The target is acyl carrier protein from green plants (Viridiplantae).

Target sequence: MALSSAANVVRSAVLQHLRVTVTSSLQSSSLPTFTNIISRGFGGGFLDKDSVTERVLHVTKHFEKIDASKVSPAASFEKDLGLDSLDVVELVMALEEEFGLEIPDAEADKIASVGDAINYICSNPMAK

Starting minibinder sequence: MQLMRGHSIYRFAKRLFDVQAEWFIKNQDKVFSSREELLEAFREWVEELKKDVIKVMGDSEETVEFVSKVFLRLFEGFENQ

Here is the predicted structure of the unmutated complex.
């Protein structure tokens, strides 16, 4: 058995599995989630905008490659903070971790600025 | 101009990469005589993974460049474990 043959078998199996997963994710992304409403309906609502702003600014200012003095609520990640596309993805993932969120890919792709992040997080009932 | 689907591309590439990496780790002692042999083989498979992501996500110049950058970073992380 040649190594390239074994590699192709594993690759095909993984691609088949991932293709099913991606298809399922795309279909499920059109459905609202009701389980989170119960948690937010008891004891509270959405996070306060001033609190979210402070926390988003904190995460952004401490991100590698960012000059903290350039960070403001209106700052564009690429234009104002000089991040490339991969940096932006990684910063958004750091924000997911800070707020305990799993941002859907379609929504995450729309986050291009500090302001975009603040608005999304404030509008998300799952944000902690 | 930033890539409009960067997060989607990254997450798809990472899922594909991580599942393949898990296979290499689980089969390390059975298939490879050393970690260096494993890394050489996996580096070749990364080139096939790039093609798979490009086929799904698009083949624009911006997308191809981003996919290459993503896999480079993911492989460097795996290499340093």
């Amino acid at each position: 058995m040649a190594l390239s043959s074994a590699a192709n078998v594993v690759r095909s199996a993984v691609l088949q599995h991932l293709r099913v997963t991606v298809t399922s994710s795309l279909q499920s992304s059109s459905l609202p989630t009701f389980t989170n409403i119960i948690s937010r309906g008891f004891g509270g609502g959405f996070l306060d905008k001033d609190s979210v702003t402070e926390r988003v600014l904190h995460v952004t200012k401490h991100f590698e490659k960012i000059d903290a003095s350039k960070v403001s609520p209106a700052a564009s990640f690429e234009k104002d903070l000089g991040l490339d596309s991969l940096d932006v993805v990684e910063l958004v993932m750091a924000l997911e971790e800070e707020f305990g969120l799993e941002i859907p890919d379609a929504e995450a792709d729309k986050i291009a600025s500090v302001g975009d992040a603040i608005n999304y997080i404030c509008s998300n009932p799952m944000a902690k | 101009m930033q890539l409009m689907r960067g997060h989607s591309i990254y997450r798809f590439a990472k899922r594909l990469f991580d599942v393949q990496a898990e296979w290499f780790i689980k089969n390390q002692d059975k298939v490879f005589s050393s970690r260096e042999e494993l890394l050489e083989a996996f580096r070749e498979w990364v080139e096939e993974l790039k093609k798979d992501v490009i086929k799904v996500m698009g083949d624009s110049e911006e997308t191809v460049e981003f996919v290459s950058k993503v896999f480079l970073r993911l492989f460097e992380g795996f290499e340093n474990q």

All structures and binding outcomes described here are computed predictions, and none has been measured.

## Trial 1: Gly77Arg

Gly77, in helix 3 of the binder, has no steady contact with the target. With arginine here, the design ranks far better than the start and becomes the template, the design to which further mutations are added and compared. Arg77 forms salt bridges with target Glu64 and Glu90, and binder Tyr10 gains a hydrogen bond to the latter. The long, positive side chain probably helps by reaching acidic groups that glycine cannot.

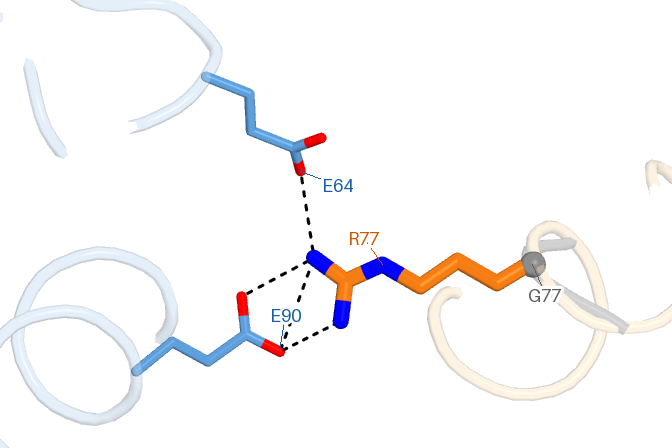
Gly77Arg with target Glu64 and Glu90, showing the old residue in gray, the new one in orange and target residues in blue. In every panel, a dashed line is a polar contact in that particular model; the text goes by what most predictions agree on, which may be fewer bonds.

## Trial 2: Ser8Thr

Binder Ser8, in helix 1, hydrogen-bonds to target Asp105. Threonine ranks about the same, so serine stays. The hydrogen bond persists and a backbone bond joins it, suggesting that either small hydroxyl side chain serves.

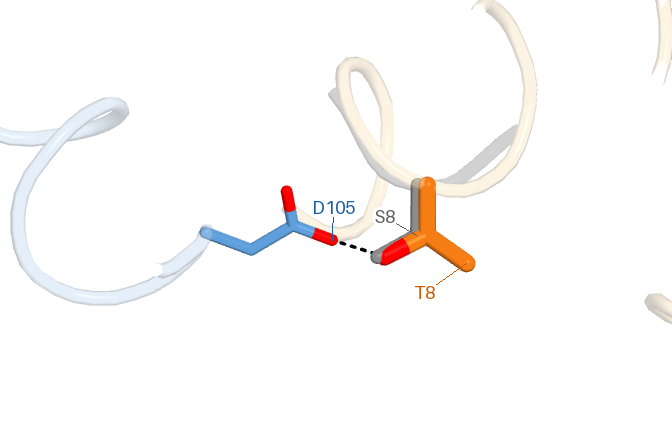
Ser8Thr beside target Asp105.

## Trial 3: Arg11Ile

Arg11, in binder helix 1, forms a salt bridge with target Glu96. Predicted affinity decreases sharply with isoleucine, and the variant cannot be placed reliably on the target. A short, branched hydrocarbon is probably a poor partner for this acidic site.

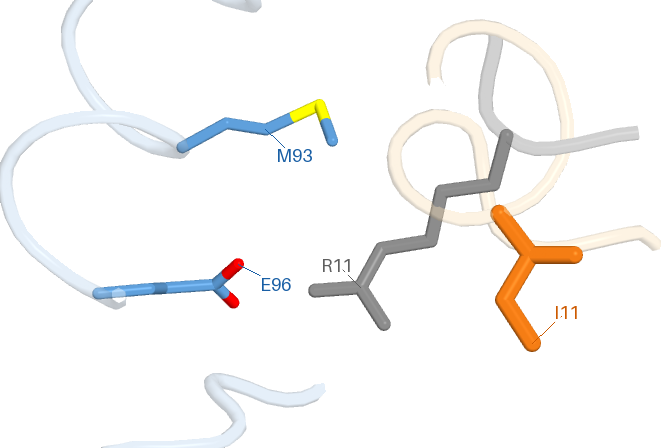
Arg11Ile overlaid on the template's pose, with target Met93 and Glu96.

## Trial 4: Lys69Gly

In helix 3, binder Lys69 rests against target Leu86. The glycine variant is a much poorer predicted binder. It only grazes that leucine, the binder shifts, and its Leu16 and Trp23 lose contacts. Lost packing and glycine's tendency to destabilize helices may both contribute.

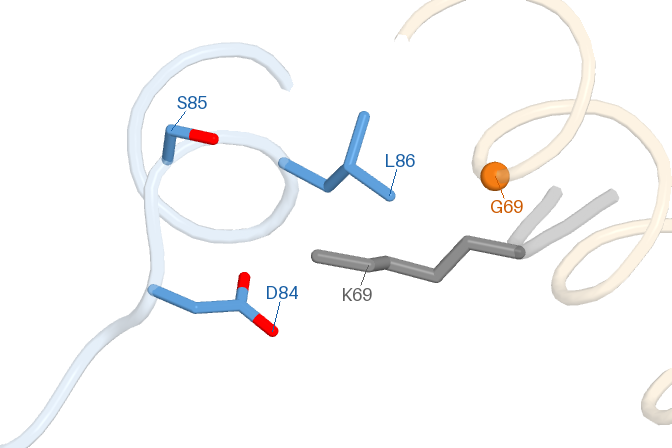
Lys69Gly near target Asp84, Ser85 and Leu86.

## Trial 5: Arg15Leu

Binder Arg15, in helix 1, lies against target Leu18. Leucine ranks far lower, and no dependable binding arrangement emerges. The contacts do not explain this, since leucine should suit a nonpolar neighbor.

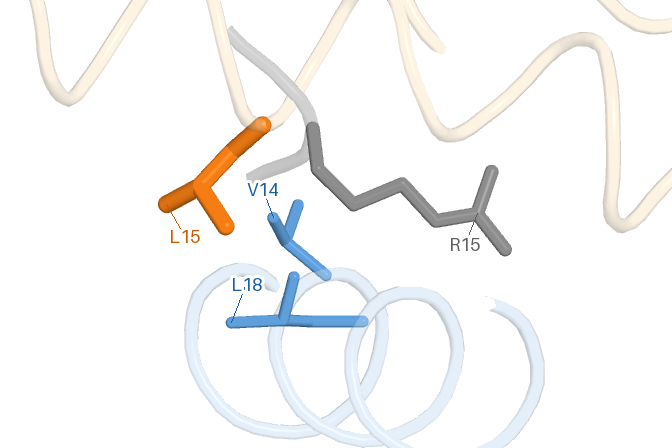
Arg15Leu with target Val14 and Leu18.

## Trial 6: His7Arg

His7, in binder helix 1, touches target Val89, Val92 and Ala108. Predicted affinity increases with arginine, and this variant becomes the template. Arg7 still touches target Val89, while adding salt bridges to target Glu96 and Asp105 and a hydrogen bond to the backbone of target Ile103.

The binder also moves: its Leu3 settles onto target Val88, Val89 and Val92, while its Phe12, Arg15 and Leu16 lose contacts. The new polar network and leucine packing appear to outweigh those losses.

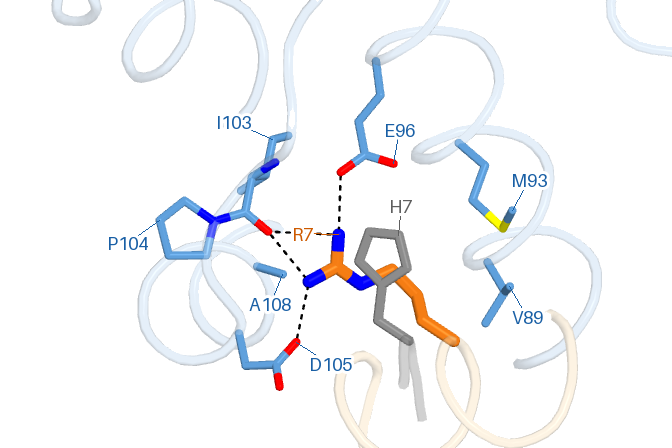
His7Arg among target residues including Val89, Glu96, Ile103 and Asp105.

## Trial 7: Tyr10Glu

From helix 1, binder Tyr10 contacts target Leu86, Val89 and Met93 and hydrogen-bonds to target Glu90. Glutamate ranks far worse, leaving the modelled complex uncertain. The likely cost is twofold: the nonpolar patch loses its aromatic cover, and a negative charge arrives beside target Glu90.

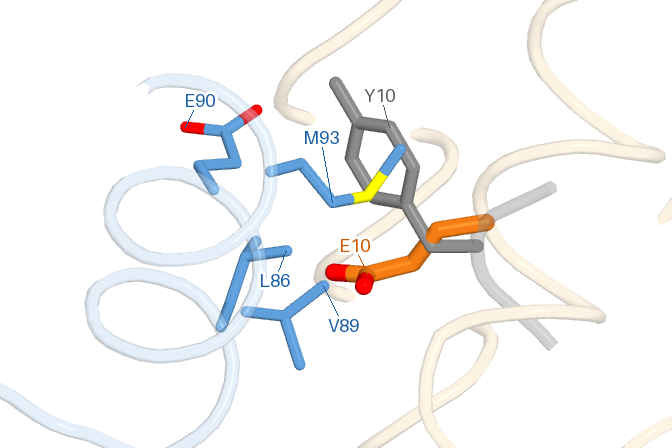
Tyr10Glu overlaid on the template's pose, with target Leu86, Val89, Glu90 and Met93.

## Trial 8: Arg11Lys

Lysine replaces binder Arg11, the helix 1 partner of target Glu96. Predicted affinity is essentially unchanged, and the template keeps arginine. Lys11 lies against target Met93 without retaining the salt bridge. Together with the isoleucine result, this suggests that a long, flexible, positive side chain matters more than that particular ion pair.

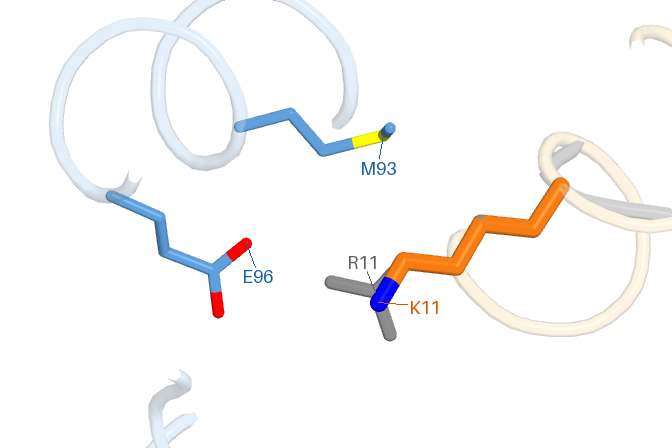
Arg11Lys with target Met93 and Glu96.

## Trial 9: Arg77Lys

In the current template, Arg77 of helix 3 pairs with target Glu90. Lysine is inferior by the score, although it keeps the salt bridge. Charge alone seems insufficient here, and arginine's longer reach and broader hydrogen-bonding group may give better geometry.

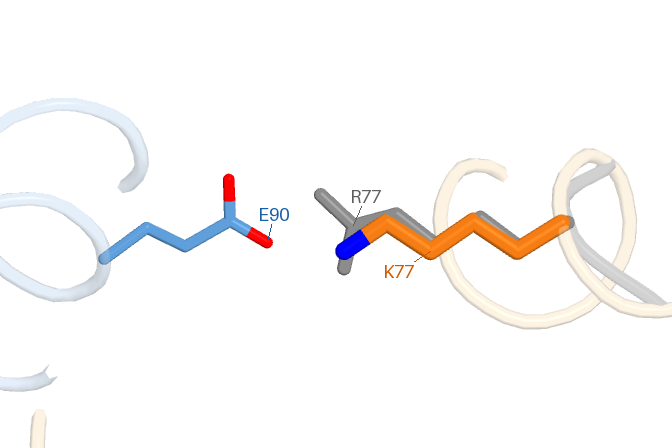
Arg77Lys beside target Glu90.

## Trial 10: Arg7Pro

Binder Arg7 ties helix 1 to target Val89, Glu96, Ile103 and Asp105. With proline, predicted affinity decreases greatly, and the binder has no well-defined placement. Proline cannot supply the salt bridges and, lacking a backbone amide hydrogen, may also distort the helix.

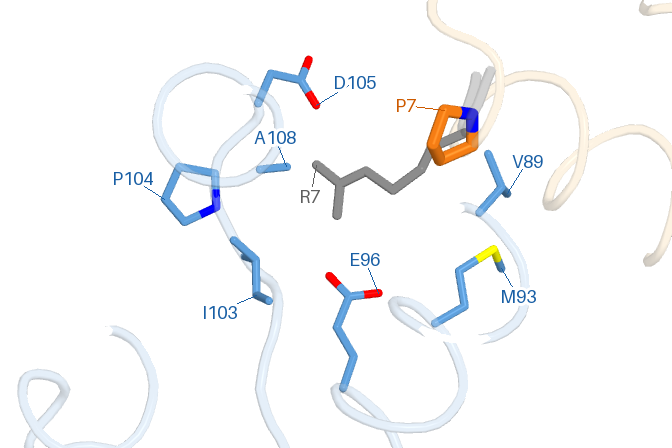
Arg7Pro overlaid on the template's pose, near target Val89, Glu96, Ile103 and Asp105.

## Trial 11: Ala13Val

Ala13, in binder helix 1, makes no lasting target contact. The valine variant ranks lower. Valine makes none either, but binder Leu3 loses target Val92 and binder Phe66 loses target Ser85, while other contacts form. The effect is probably indirect, since valine is bulkier than alanine and less suited to a helix.

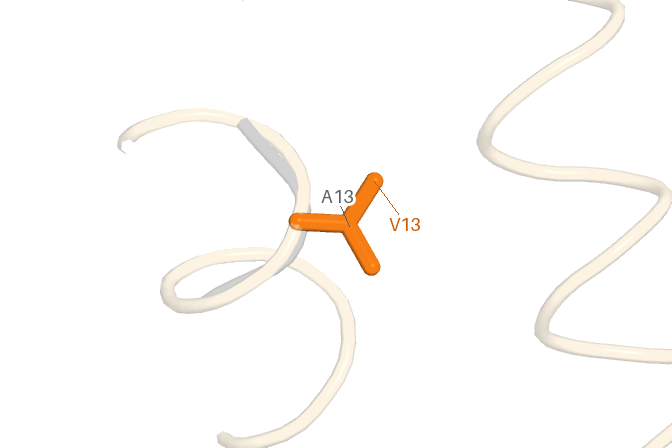
Ala13Val, with no target residue close enough to draw.

## Trial 12: Arg7Ala

This mutation trims binder Arg7, which bridges target Glu96 and Asp105, to a methyl side chain. The design ranks far worse. In a shifted complex, Ala7 touches target Asp105 and makes a backbone hydrogen bond to target Asp109, while binder Arg11 takes over bonds to target Ile103 and Asp105. Because alanine favors helices, the loss points to the missing arginine interactions.

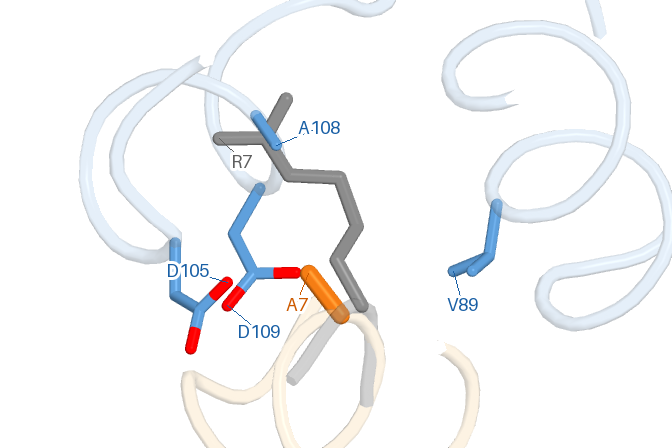
Arg7Ala with target Val89, Asp105, Ala108 and Asp109.

## Trial 13: Arg77Met

Methionine takes the place of binder Arg77, the helix 3 partner of target Glu90. The result is a poorer predicted binder. Met77 finds no steady partner, and the binder shifts. Length without charge apparently does little at this acidic site.

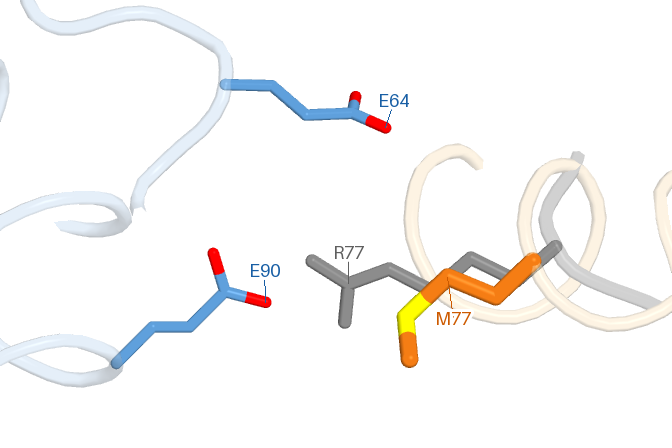
Arg77Met near target Glu64 and Glu90.

## Trial 14: Met4Ser

Near the start of helix 1, binder Met4 touches target Asp105 and makes a backbone hydrogen bond to target Asp109. Serine ranks far higher and is carried into the template. It keeps both contacts and adds a side-chain hydrogen bond to target Asp109, which binder Gln2 also engages as the complex adjusts. A small hydroxyl group probably suits this acidic spot better than a long nonpolar chain.

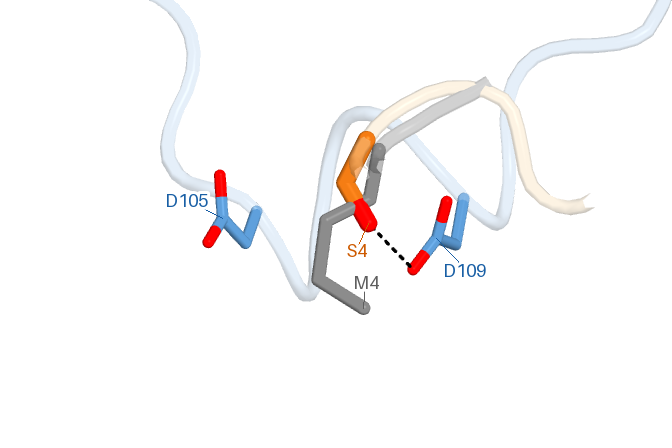
Met4Ser with target Asp105 and Asp109.

## Trial 15: Arg73Tyr

Binder Arg73, in helix 3, lies on target Leu86 and forms salt bridges with target Asp87 and Glu90, close to the like charge of target Lys65. Tyrosine is far inferior by the score. It touches target Leu86 and hydrogen-bonds to target Glu90, but both salt bridges vanish, as does the one made by binder Arg77. The rigid ring may disturb its neighbor as well as removing a charge.

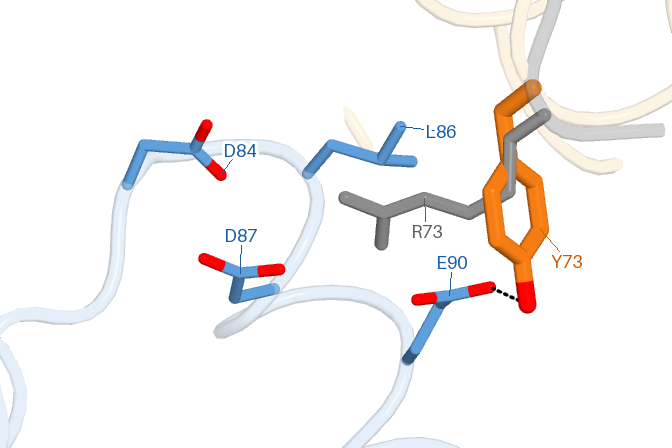
Arg73Tyr with target Asp84, Leu86, Asp87 and Glu90.

## Trial 16: Glu44Leu

Glu44, in binder helix 2, has no consistent target partner. Leucine ranks about level with the template and is not kept. Although the binder shifts, Leu44 also lacks a partner, which probably explains the tolerance.

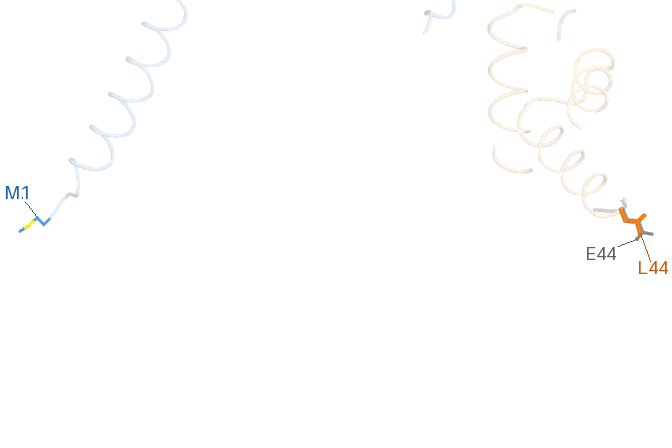
Glu44Leu with target Met1.

## Trial 17: Arg73Met

Binder Arg73, which contacts target Leu86, Asp87 and Glu90, changes to methionine. Predicted affinity decreases. Met73 rests against target Leu86 and Glu90 but cannot form salt bridges, again suggesting that charge matters. The penalty may be smaller than tyrosine's because binder Arg77 keeps its bridge.

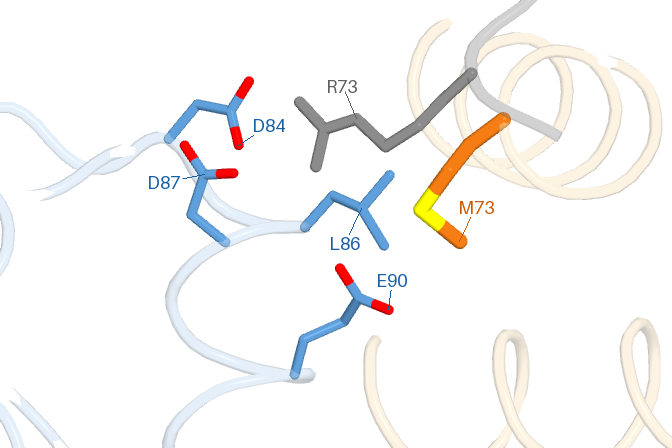
Arg73Met with target Asp84, Leu86, Asp87 and Glu90.

## Trial 18: Ala41Gly

In helix 2, binder Ala41 only brushes target Met1 and Leu3. Glycine makes no appreciable difference to the ranking, so alanine stays. The faint contacts disappear, implying that they contribute little.

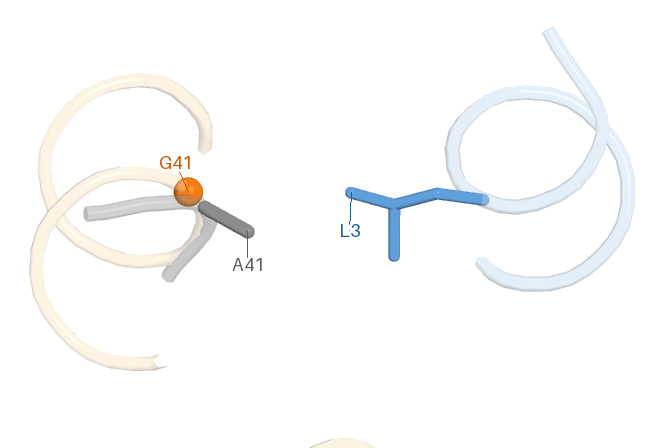
Ala41Gly near target Leu3.

## Trial 19: Arg7Gly

Binder Arg7 now lies against target Met93 while bonding to target Glu96, Ile103 and Asp105. Glycine ranks far lower. It scarcely reaches target Val89 and Asp105, the binder moves, and its Gln2 and Leu3 lose contacts. As with alanine and proline, the missing arginine network is the likely cause.

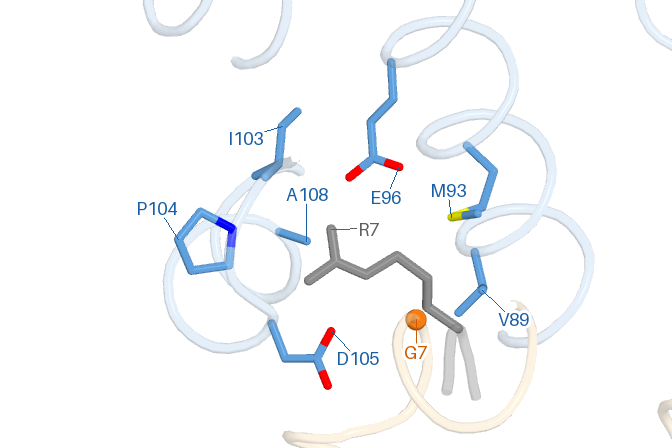
Arg7Gly among target residues including Val89, Met93, Glu96, Ile103 and Asp105.

## The resulting design

The best design overall is the trial 14 template, which carries Met4Ser, His7Arg and Gly77Arg and ranks far better than the start.

Final sequence: MQLSRGRSIYRFAKRLFDVQAEWFIKNQDKVFSSREELLEAFREWVEELKKDVIKVMGDSEETVEFVSKVFLRLFERFENQ

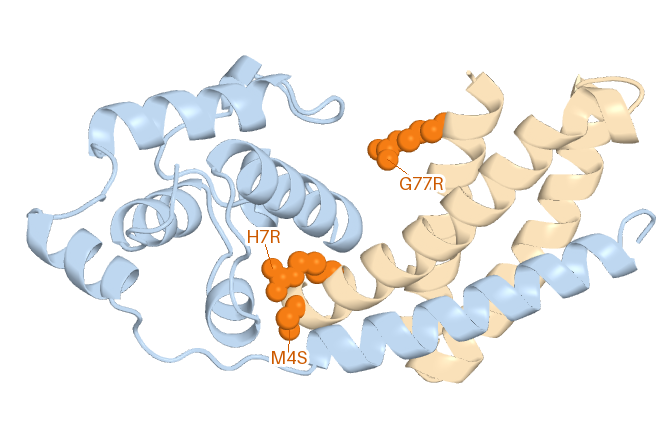
The final complex, with the target pale blue, the binder pale orange and the side chains changed from the start as orange spheres.

The predictions favor a binder that covers the nonpolar patch around target Leu86, Val89 and Met93 and meets the surrounding acidic residues with long, positive side chains. In binder helix 1, this means Leu3 and Tyr10 for packing, arginine at 7, arginine or lysine at 11, and a small hydrogen-bond donor, serine, at 4. In helix 3, it means arginines at 73 and 77 facing target Glu90, and Lys69 beside target Asp84 and Leu86. Binder Arg15 and Ala13 are also preferred over the replacements tried, for less certain reasons, whereas positions 8, 41 and 44 tolerate the changes tested.

The predictions disfavor removing these positive charges, placing an acid at binder position 10, and substituting glycine or proline for helical residues that carry the interface.